Reshaping a minibinder against a Streptomyces ATPase domain protein

The target is a histidine kinase/HSP90-like ATPase domain-containing protein from Streptomyces: MGVGSERDGDAEGRVLARTSHALHGSAGCIAEARRLAAAFLDAARRTYDVMVSAQVKDLTLLIVSELVTNAYKYAPGPMLMNLCITRHMVEISVWDSDSTLPTTHRADPGRVGQHGLEIVTRIARSFGVQRELVGKRITASLPLNGIPAQRLCP

The starting design is a 65-residue minibinder: SEEIEREIKYLKSQLKFVNREISDLENNPDPAEAEVQRMVIELLKKNKKLIKERIKELEEKLKSQ

Co-folded model of the target and the binder:
Amino acid sequence: MGVGSERDGDAEGRVLARTSHALHGSAGCIAEARRLAAAFLDAARRTYDVMVSAQVKDLTLLIVSELVTNAYKYAPGPMLMNLCITRHMVEISVWDSDSTLPTTHRADPGRVGQHGLEIVTRIARSFGVQRELVGKRITASLPLNGIPAQRLCP
Amino acid sequence: SEEIEREIKYLKSQLKFVNREISDLENNPDPAEAEVQRMVIELLKKNKKLIKERIKELEEKLKSQ
């Protein structure tokens, strides 16, 4: 087995594990993305003894579903899902080949169903969209200690 | 100018990220998804080429000022 497993984490300081998965924009890609993300979290929990609660796992899978659904609906074609985890955060990104930036409107309910990203912006600790020379990348992060459900709704 | 230098720094960081993504995929082939992996690698290589060209263009701008 080659020694190609690289942990450049000391330069970046806080990354414990990372994975990348190419996904075809076809039926079943969302379910596949969810299974891959769940496997990543389970493996990271075992390997690095990080606390990933059932809530954090569910929220991570929700974010994965929403980001992959957005790419599937608005940028059909191949996509790349990245996951990385530190002791405090999990980060999810989805890259697709369409540079068109999504629209998110917190006070516009008619727009939420069109893009699906409003729920992500509500639950994620950070959310960003980055246009690249080819495609775009949507990134969300979530603290491993989760969020209280009561803070989302009164 | 400072604006050009900032853009070069940003592009160089993106180039590192794209290089790592290509390496991760090439070192971890997935026979069940080989076609989509190849498509993504080709698109990432296109992105990498454009980033390198943009950096070169901006660096020449700095030299000519």
């Amino acid at each position: 087995m080659g020694v190609g497993s690289e942990r450049d984490g000391d330069a970046e300081g806080r990354v414990l594990a990372r994975t990348s998965h190419a996904l075809h924009g076809s039926a079943g890609c969302i379910a596949e993305a969810r299974r891959l993300a769940a496997a990543f979290l389970d493996a990271a929990r075992r390997t690095y003894d990080v606390m990933v609660s059932a809530q954090v796992k569910d929220l991570t899978l929700l974010i994965v579903s929403e980001l992959v659904t957005n790419a599937y609906k608005y940028a059909p074609g191949p996509m790349l899902m990245n996951l990385c985890i530190t002791r405090h955060m999990v980060e999810i990104s989805v890259w697709d080949s369409d540079s068109t930036l999504p629209t998110t409107h917190r006070a516009d309910p008619g727009r939420v169903g069109q893009h699906g990203l409003e729920i992500v912006t509500r639950i994620a600790r950070s959310f960003g969209v980055q246009r690249e020379l080819v495609g775009k990348r949507i990134t969300a992060s979530l603290p491993l200690n989760g969020i209280p459900a009561q803070r989302l709704c009164p | 100018s400072e604006e050009i230098e900032r853009e070069i720094k940003y592009l160089k960081s993106q180039l590192k990220f794209v290089n790592r993504e290509i390496s991760d995929l090439e070192n971890n082939p997935d026979p069940a998804e080989a076609e989509v992996q190849r498509m993504v690698i080709e698109l990432l290589k296109k992105n990498k080429k454009l980033i390198k060209e943009r950096i070169k263009e901006l660096e020449e701008k700095l030299k000519s000022q």

The site lies mainly on the target's strands. Target A22, P78, L80 and W95 form a nonpolar patch, which meets V36, M39, V40, L43 and L44 on the binder's second helix. That helix continues past a target loop carrying E132, L133 and V134. The binder's first helix faces more polar ground around target R18, N82 and R137, and the loop between its helices lies near target E32.

Every structure and effect on binding described here comes from computation, not experiment. Each trial modifies the best design so far, called the reference, and is compared with it. Replacements are always in the binder.

Trial 1 is E21Q. Its predicted affinity is about the same as that of the starting design. On the first helix, E21 rests against target L80, hydrogen bonds to target N82 and forms a salt bridge with target R137. Glutamine has a similar shape without the charge, and gives up only the salt bridge, which suggests that this ion pair adds little overall. The starting design remains the reference.

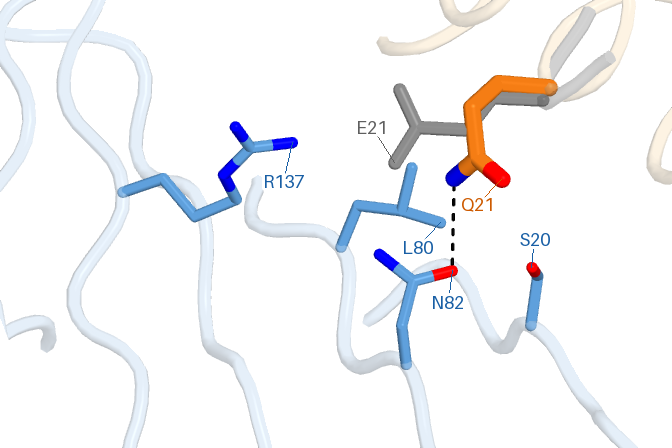
E21Q is shown with the old side chain in gray, the new one in orange and target S20, L80, N82 and R137 in blue. Dashes in these pictures mark polar contacts in a single prediction; the text goes by what most predictions agree on, which may be fewer bonds.

Trial 2, V40E, makes the binder far less sticky toward the target in the model. V40 sits against target A22 and L80, and with glutamate there, no reliable bound arrangement emerges. A charge probably fits poorly in this snug, nonpolar spot, where it would have to shed water without compensation. Valine stays.

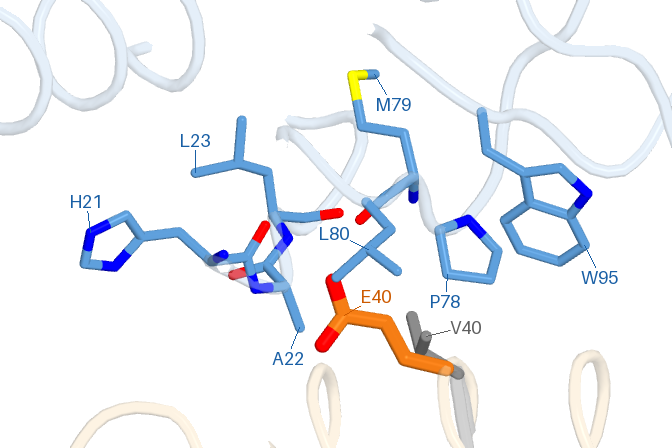
V40E is laid onto the earlier design's pose, beside target A22, P78, L80 and W95.

Trial 3 is E33D+L50F. According to the model, the pair greatly diminishes binding. In the reference, loop residue E33 lies near the like charge of target E32, while L50 on the second helix leans on target L133. The variant cannot be placed on the target with confidence, so neither replacement can be singled out, and both are dropped.

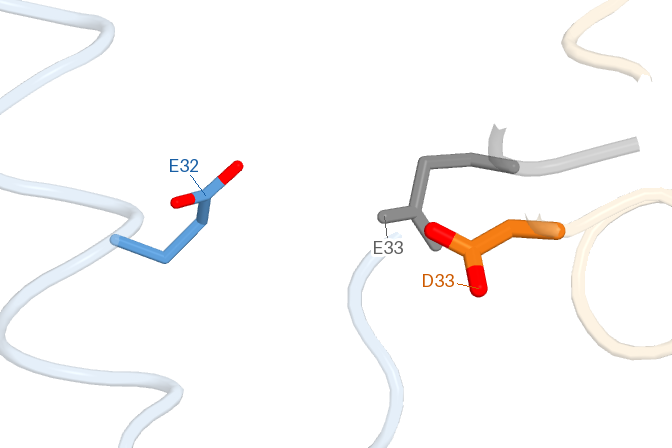
E33D is shown with target E32.

Trial 4 is E33K. Introduced into this binder, it is a large predicted improvement. Where glutamate faces another negative charge, lysine forms a salt bridge with target E32 and hydrogen bonds to the backbone of target A22. Binder L25 also gains contact with target S20. Turning repulsion into attraction is the likely explanation, and this variant becomes the reference.

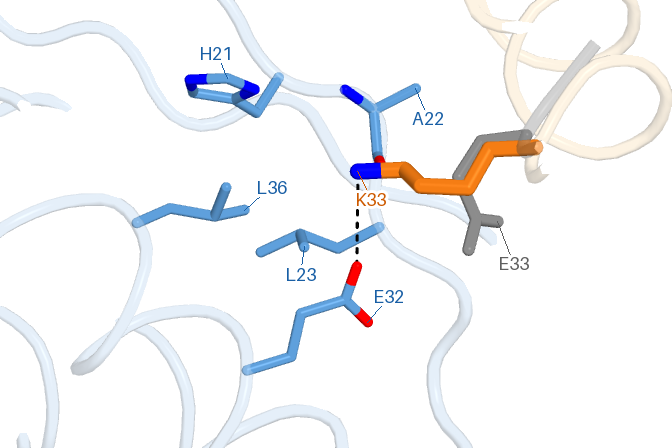
E33K is shown with target A22, E32 and L36.

Trial 5 introduces V40G, which sharply decreases the computed affinity. Valine in the current reference touches target A22, P78 and L80, whereas the glycine variant has no dependable placement. Glycine leaves no side chain to fill that space and tends to loosen helices, and either effect could contribute. The reference is unchanged.

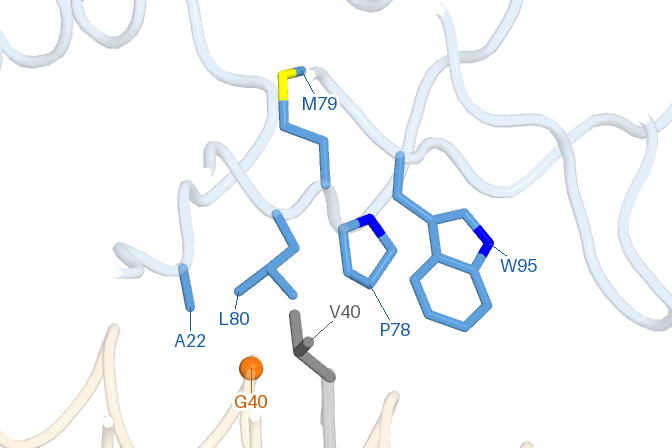
V40G is shown with target A22, P78, L80 and W95.

Trial 6 is Q14R+R20F, both on the first helix. Its predicted affinity is far lower than the reference's. Q14 only grazes the target, while arginine pairs with target E132 but also approaches the positive target R137. F20 keeps the contact that R20 makes with target R18, without the like charge. Elsewhere, binder F17 gains packing, but binder D24 trades its salt bridge with target R18 for a backbone hydrogen bond, and binder I51 leaves target L133. The loss cannot be assigned to either replacement alone, and the pair is discarded.

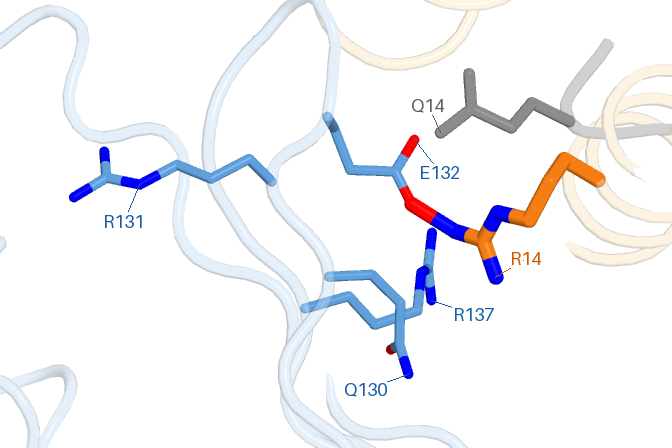
Q14R is shown with target Q130, R131, E132 and R137.

Trial 7, S13Y+M39L, leaves the modelled binder about as sticky as before. Position 13 on the first helix has no consistent partner as either serine or tyrosine, and leucine at 39 covers target P78 as methionine does. The interface seems to see little difference, and neither replacement is kept.

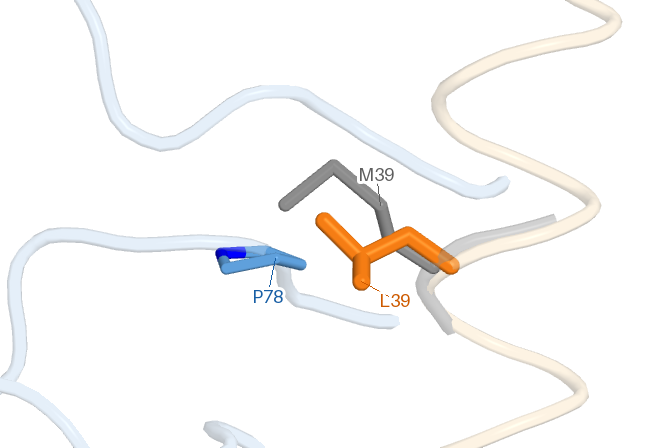
M39L is shown with target P78.

Trial 8 is E21S. From what the model says, it enhances binding. Serine gives up glutamate's salt bridge with target R137 and hydrogen bond to target N82, and only brushes target L80 and N82. Meanwhile, binder F17 gains contact with target N82. These contacts do not readily explain the gain. Since removing the charge with glutamine makes little difference, the smaller size may be what helps, perhaps by leaving its neighbors room. E21S joins E33K in the reference.

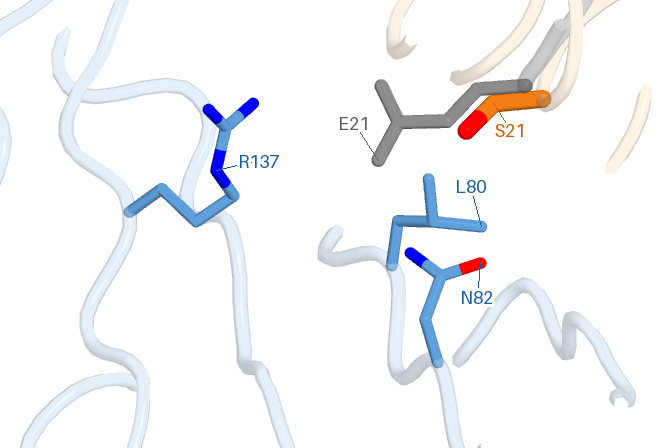
E21S is shown with target L80, N82 and R137.

Trial 9 is L25M, a predicted setback for binding. Leucine, on the first helix, touches target S20 and L80. Methionine keeps only the latter contact, and binder L44 loses its own hold on target L80. Branched leucine may fill this space better than a slender, flexible chain does, and it stays.

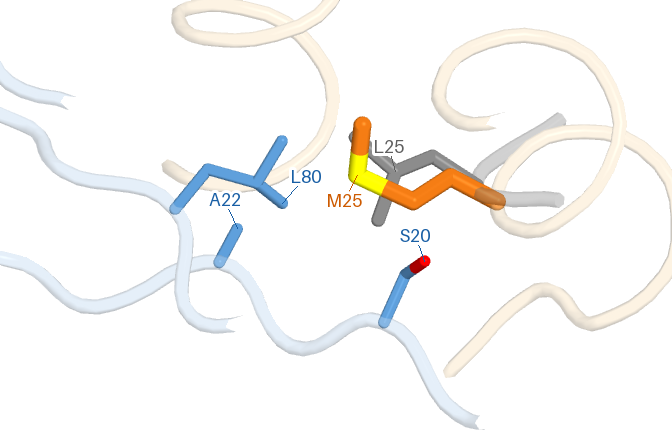
L25M is shown with target S20, A22 and L80.

Trial 10 introduces L44V, which greatly decreases the predicted affinity. Leucine spans target L80 and W95, but the shorter valine reaches only the tryptophan. Binder Q14 also loses contact with target E132, and new contacts from binder S21, L25 and L43 do not compensate. Leucine's reach and shape seem to matter here, and valine is also less at home in a helix. The replacement is dropped.

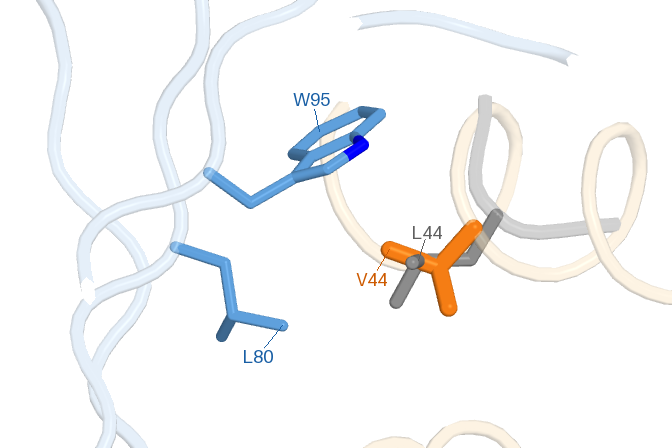
L44V is shown with target L80 and W95.

Trial 11 is V40L. Its computed affinity is far lower than that of the reference. Leucine retains valine's contacts with target A22, P78 and L80 and adds target M79 and W95. However, binder V36 shifts from target A22 and L23 toward P78, and binder L25 leaves target S20. The extra bulk plausibly unseats its neighbors, so a residue can touch more of the target while the whole fit suffers. Valine stays.

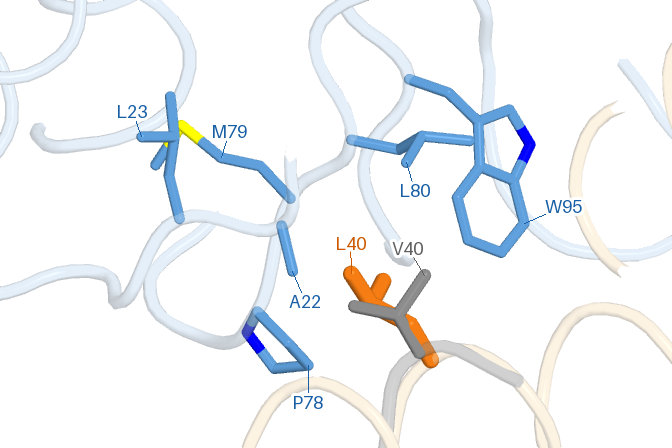
V40L is shown with target A22, P78, M79, L80 and W95.

Trial 12, Q14D, renders the binder less sticky in the model. Glutamine now lies against target E132. Aspartate gains a hydrogen bond to target Q130 and a salt bridge with target R137, but puts a negative charge beside target E132. This mirrors the arginine in trial 6: between opposite target charges, either sign meets a repulsive neighbor. That may be why neutral glutamine suits the position, and it is retained.

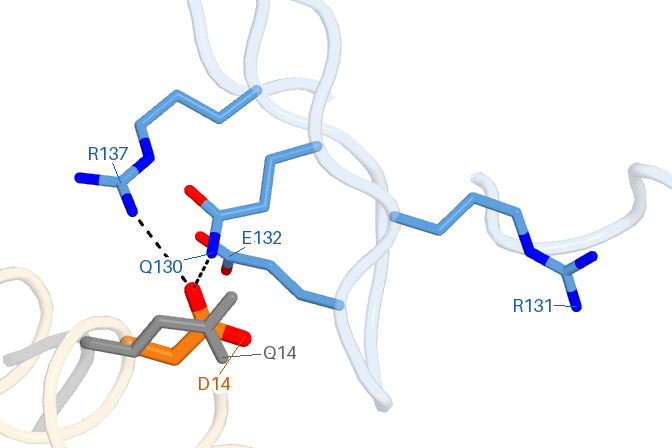
Q14D is shown with target Q130, E132 and R137.

Trial 13 is K33R. The model suggests it has little effect on binding. Arginine preserves the salt bridge with target E32 and exchanges lysine's hydrogen bond to the target A22 backbone for packing against target E32 and L36. The shared positive charge appears to be what counts. The reference keeps lysine.

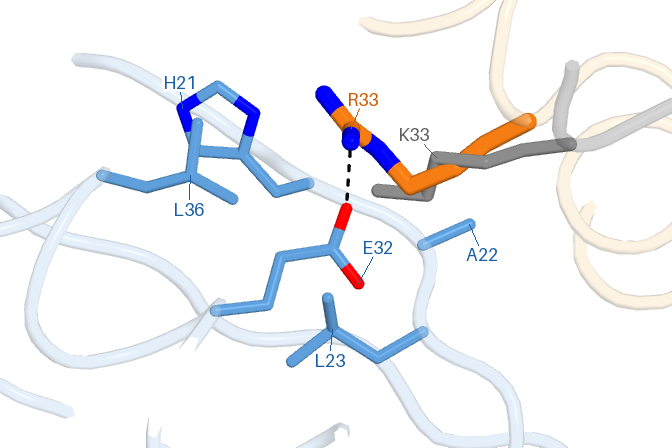
K33R is shown with target A22, E32 and L36.

Trial 14 is V36A. In this binder, it is expected to be a setback for binding. Alanine still touches target A22, L23 and H24, as valine does, although binder Q14 loses contact with target E132. With the local partners unchanged, the cause is uncertain, but a lone methyl group probably covers them less fully. Valine is kept.

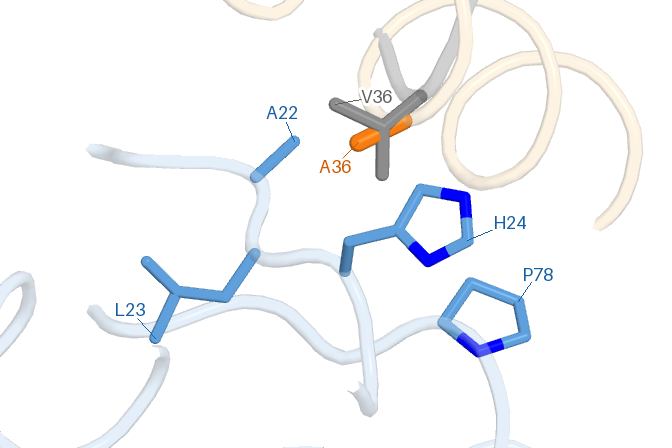
V36A is shown with target A22, L23, H24 and P78.

Trial 15 introduces F17Y, leaving the predicted affinity essentially unchanged. Either ring, projecting from the first helix, lies against target N82 and R137. Tyrosine adds hydrogen bonds to target N82 and S93, and binder S21 gains one to target N82. Such bonds may only repay the cost of taking polar groups out of water. The replacement is not carried forward.

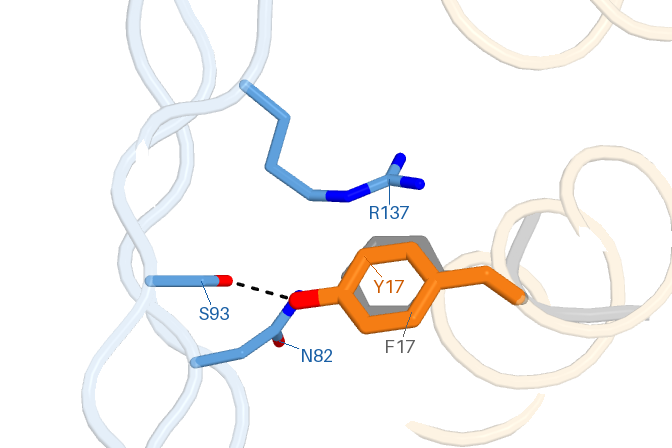
F17Y is shown with target N82, S93 and R137.

Trial 16, L44F, makes the modelled binder less sticky. Phenylalanine touches target L80 and W95 just as leucine does, but binder K33 loses its hydrogen bond to the target A22 backbone and binder V40 parts from target P78. The larger ring may disturb how the helix sits. Leucine stays, having outperformed both a smaller and a larger side chain.

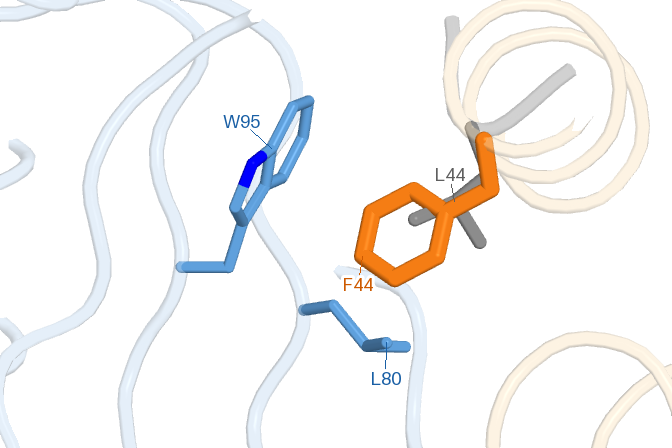
L44F is shown with target L80 and W95.

Trial 17 is F17E+R20F. From what the model says, the pair enhances binding. E17 gives up the ring's contacts with target N82 and R137 and forms a salt bridge with target R18. F20 removes a positive charge from beside that arginine and lies against target R18 and T19. Binder S21 gains hydrogen bonds to target S20 and N82. Binder D24 loses its salt bridge with target R18 and moves its hydrogen bond to the backbone of target S20, while binder L44 leaves target W95.

A better charge match around target R18 is a reasonable explanation. Still, neither replacement is tried alone, and R20F is also part of the unfavorable pair in trial 6, so the credit belongs to the combination. Both enter the reference.

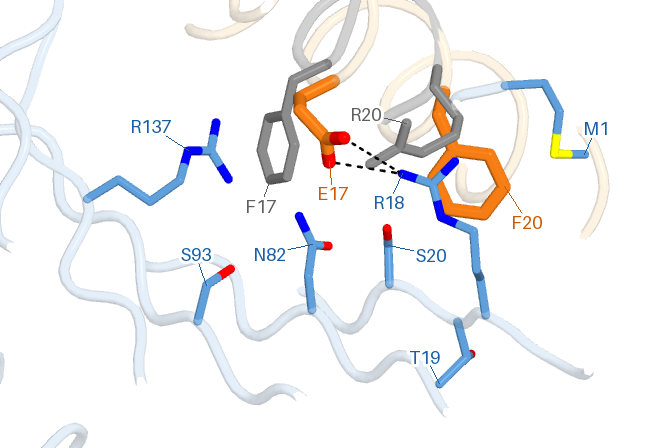
F17E+R20F is shown with target R18, T19, S20, N82 and R137.

Trial 18 is K16E, which is predicted to be roughly neutral for binding. Lysine at this first-helix position makes no lasting contact with the target. Glutamate comes near the like charge of target E6, apparently at little cost, perhaps because water screens the two. The reference stands.

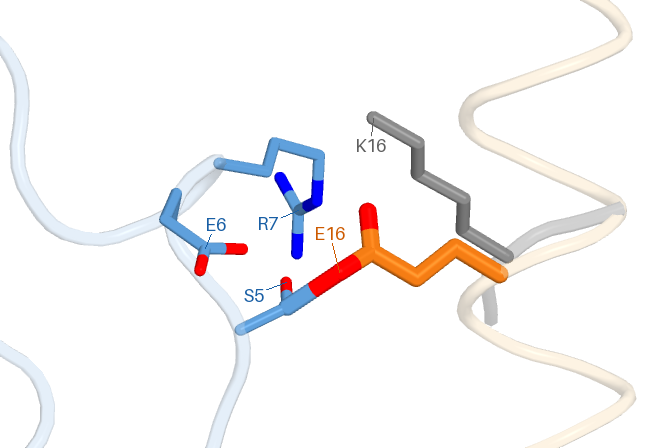
K16E is shown with target S5, E6 and R7.

The best design overall carries F17E+R20F+E21S+E33K. It is predicted to bind far better than the starting design, and its interface is modelled with confidence.

Its sequence is: SEEIEREIKYLKSQLKEVNFSISDLENNPDPAKAEVQRMVIELLKKNKKLIKERIKELEEKLKSQ

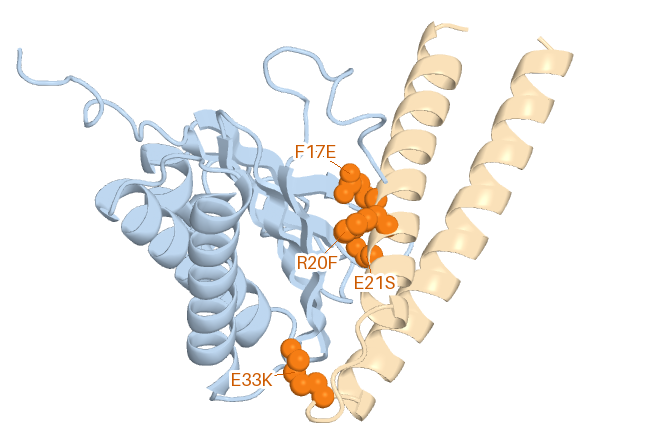
The whole final complex is shown with the target in pale blue, the binder in pale orange and the side chains of F17E+R20F+E21S+E33K as orange spheres.

For this target, the predictions favor a nonpolar center with closely fitted side chains. That means binder V40 over target A22 and L80, binder V36 against target A22, L23 and H24, and leucines at binder positions 25 and 44. Position 40 tolerates none of the charged, smaller or larger residues tried, and even modest changes at the other three weaken predicted binding. Binder L43 covers target W95, and binder K46, N47, L50 and I51 meet the target loop from E132 to V134, though no trial isolates their contributions.

Around that center, the predictions favor matching the local charge: lysine or arginine at binder position 33 opposite target E32, and binder E17 together with F20 beside target R18. They also favor a small serine at binder position 21, and neutral glutamine at 14, between target E132 and R137. They argue against charging or resizing the center, against placing an acid beside target E32 or E132, and against assuming that an extra contact or hydrogen bond makes a better design.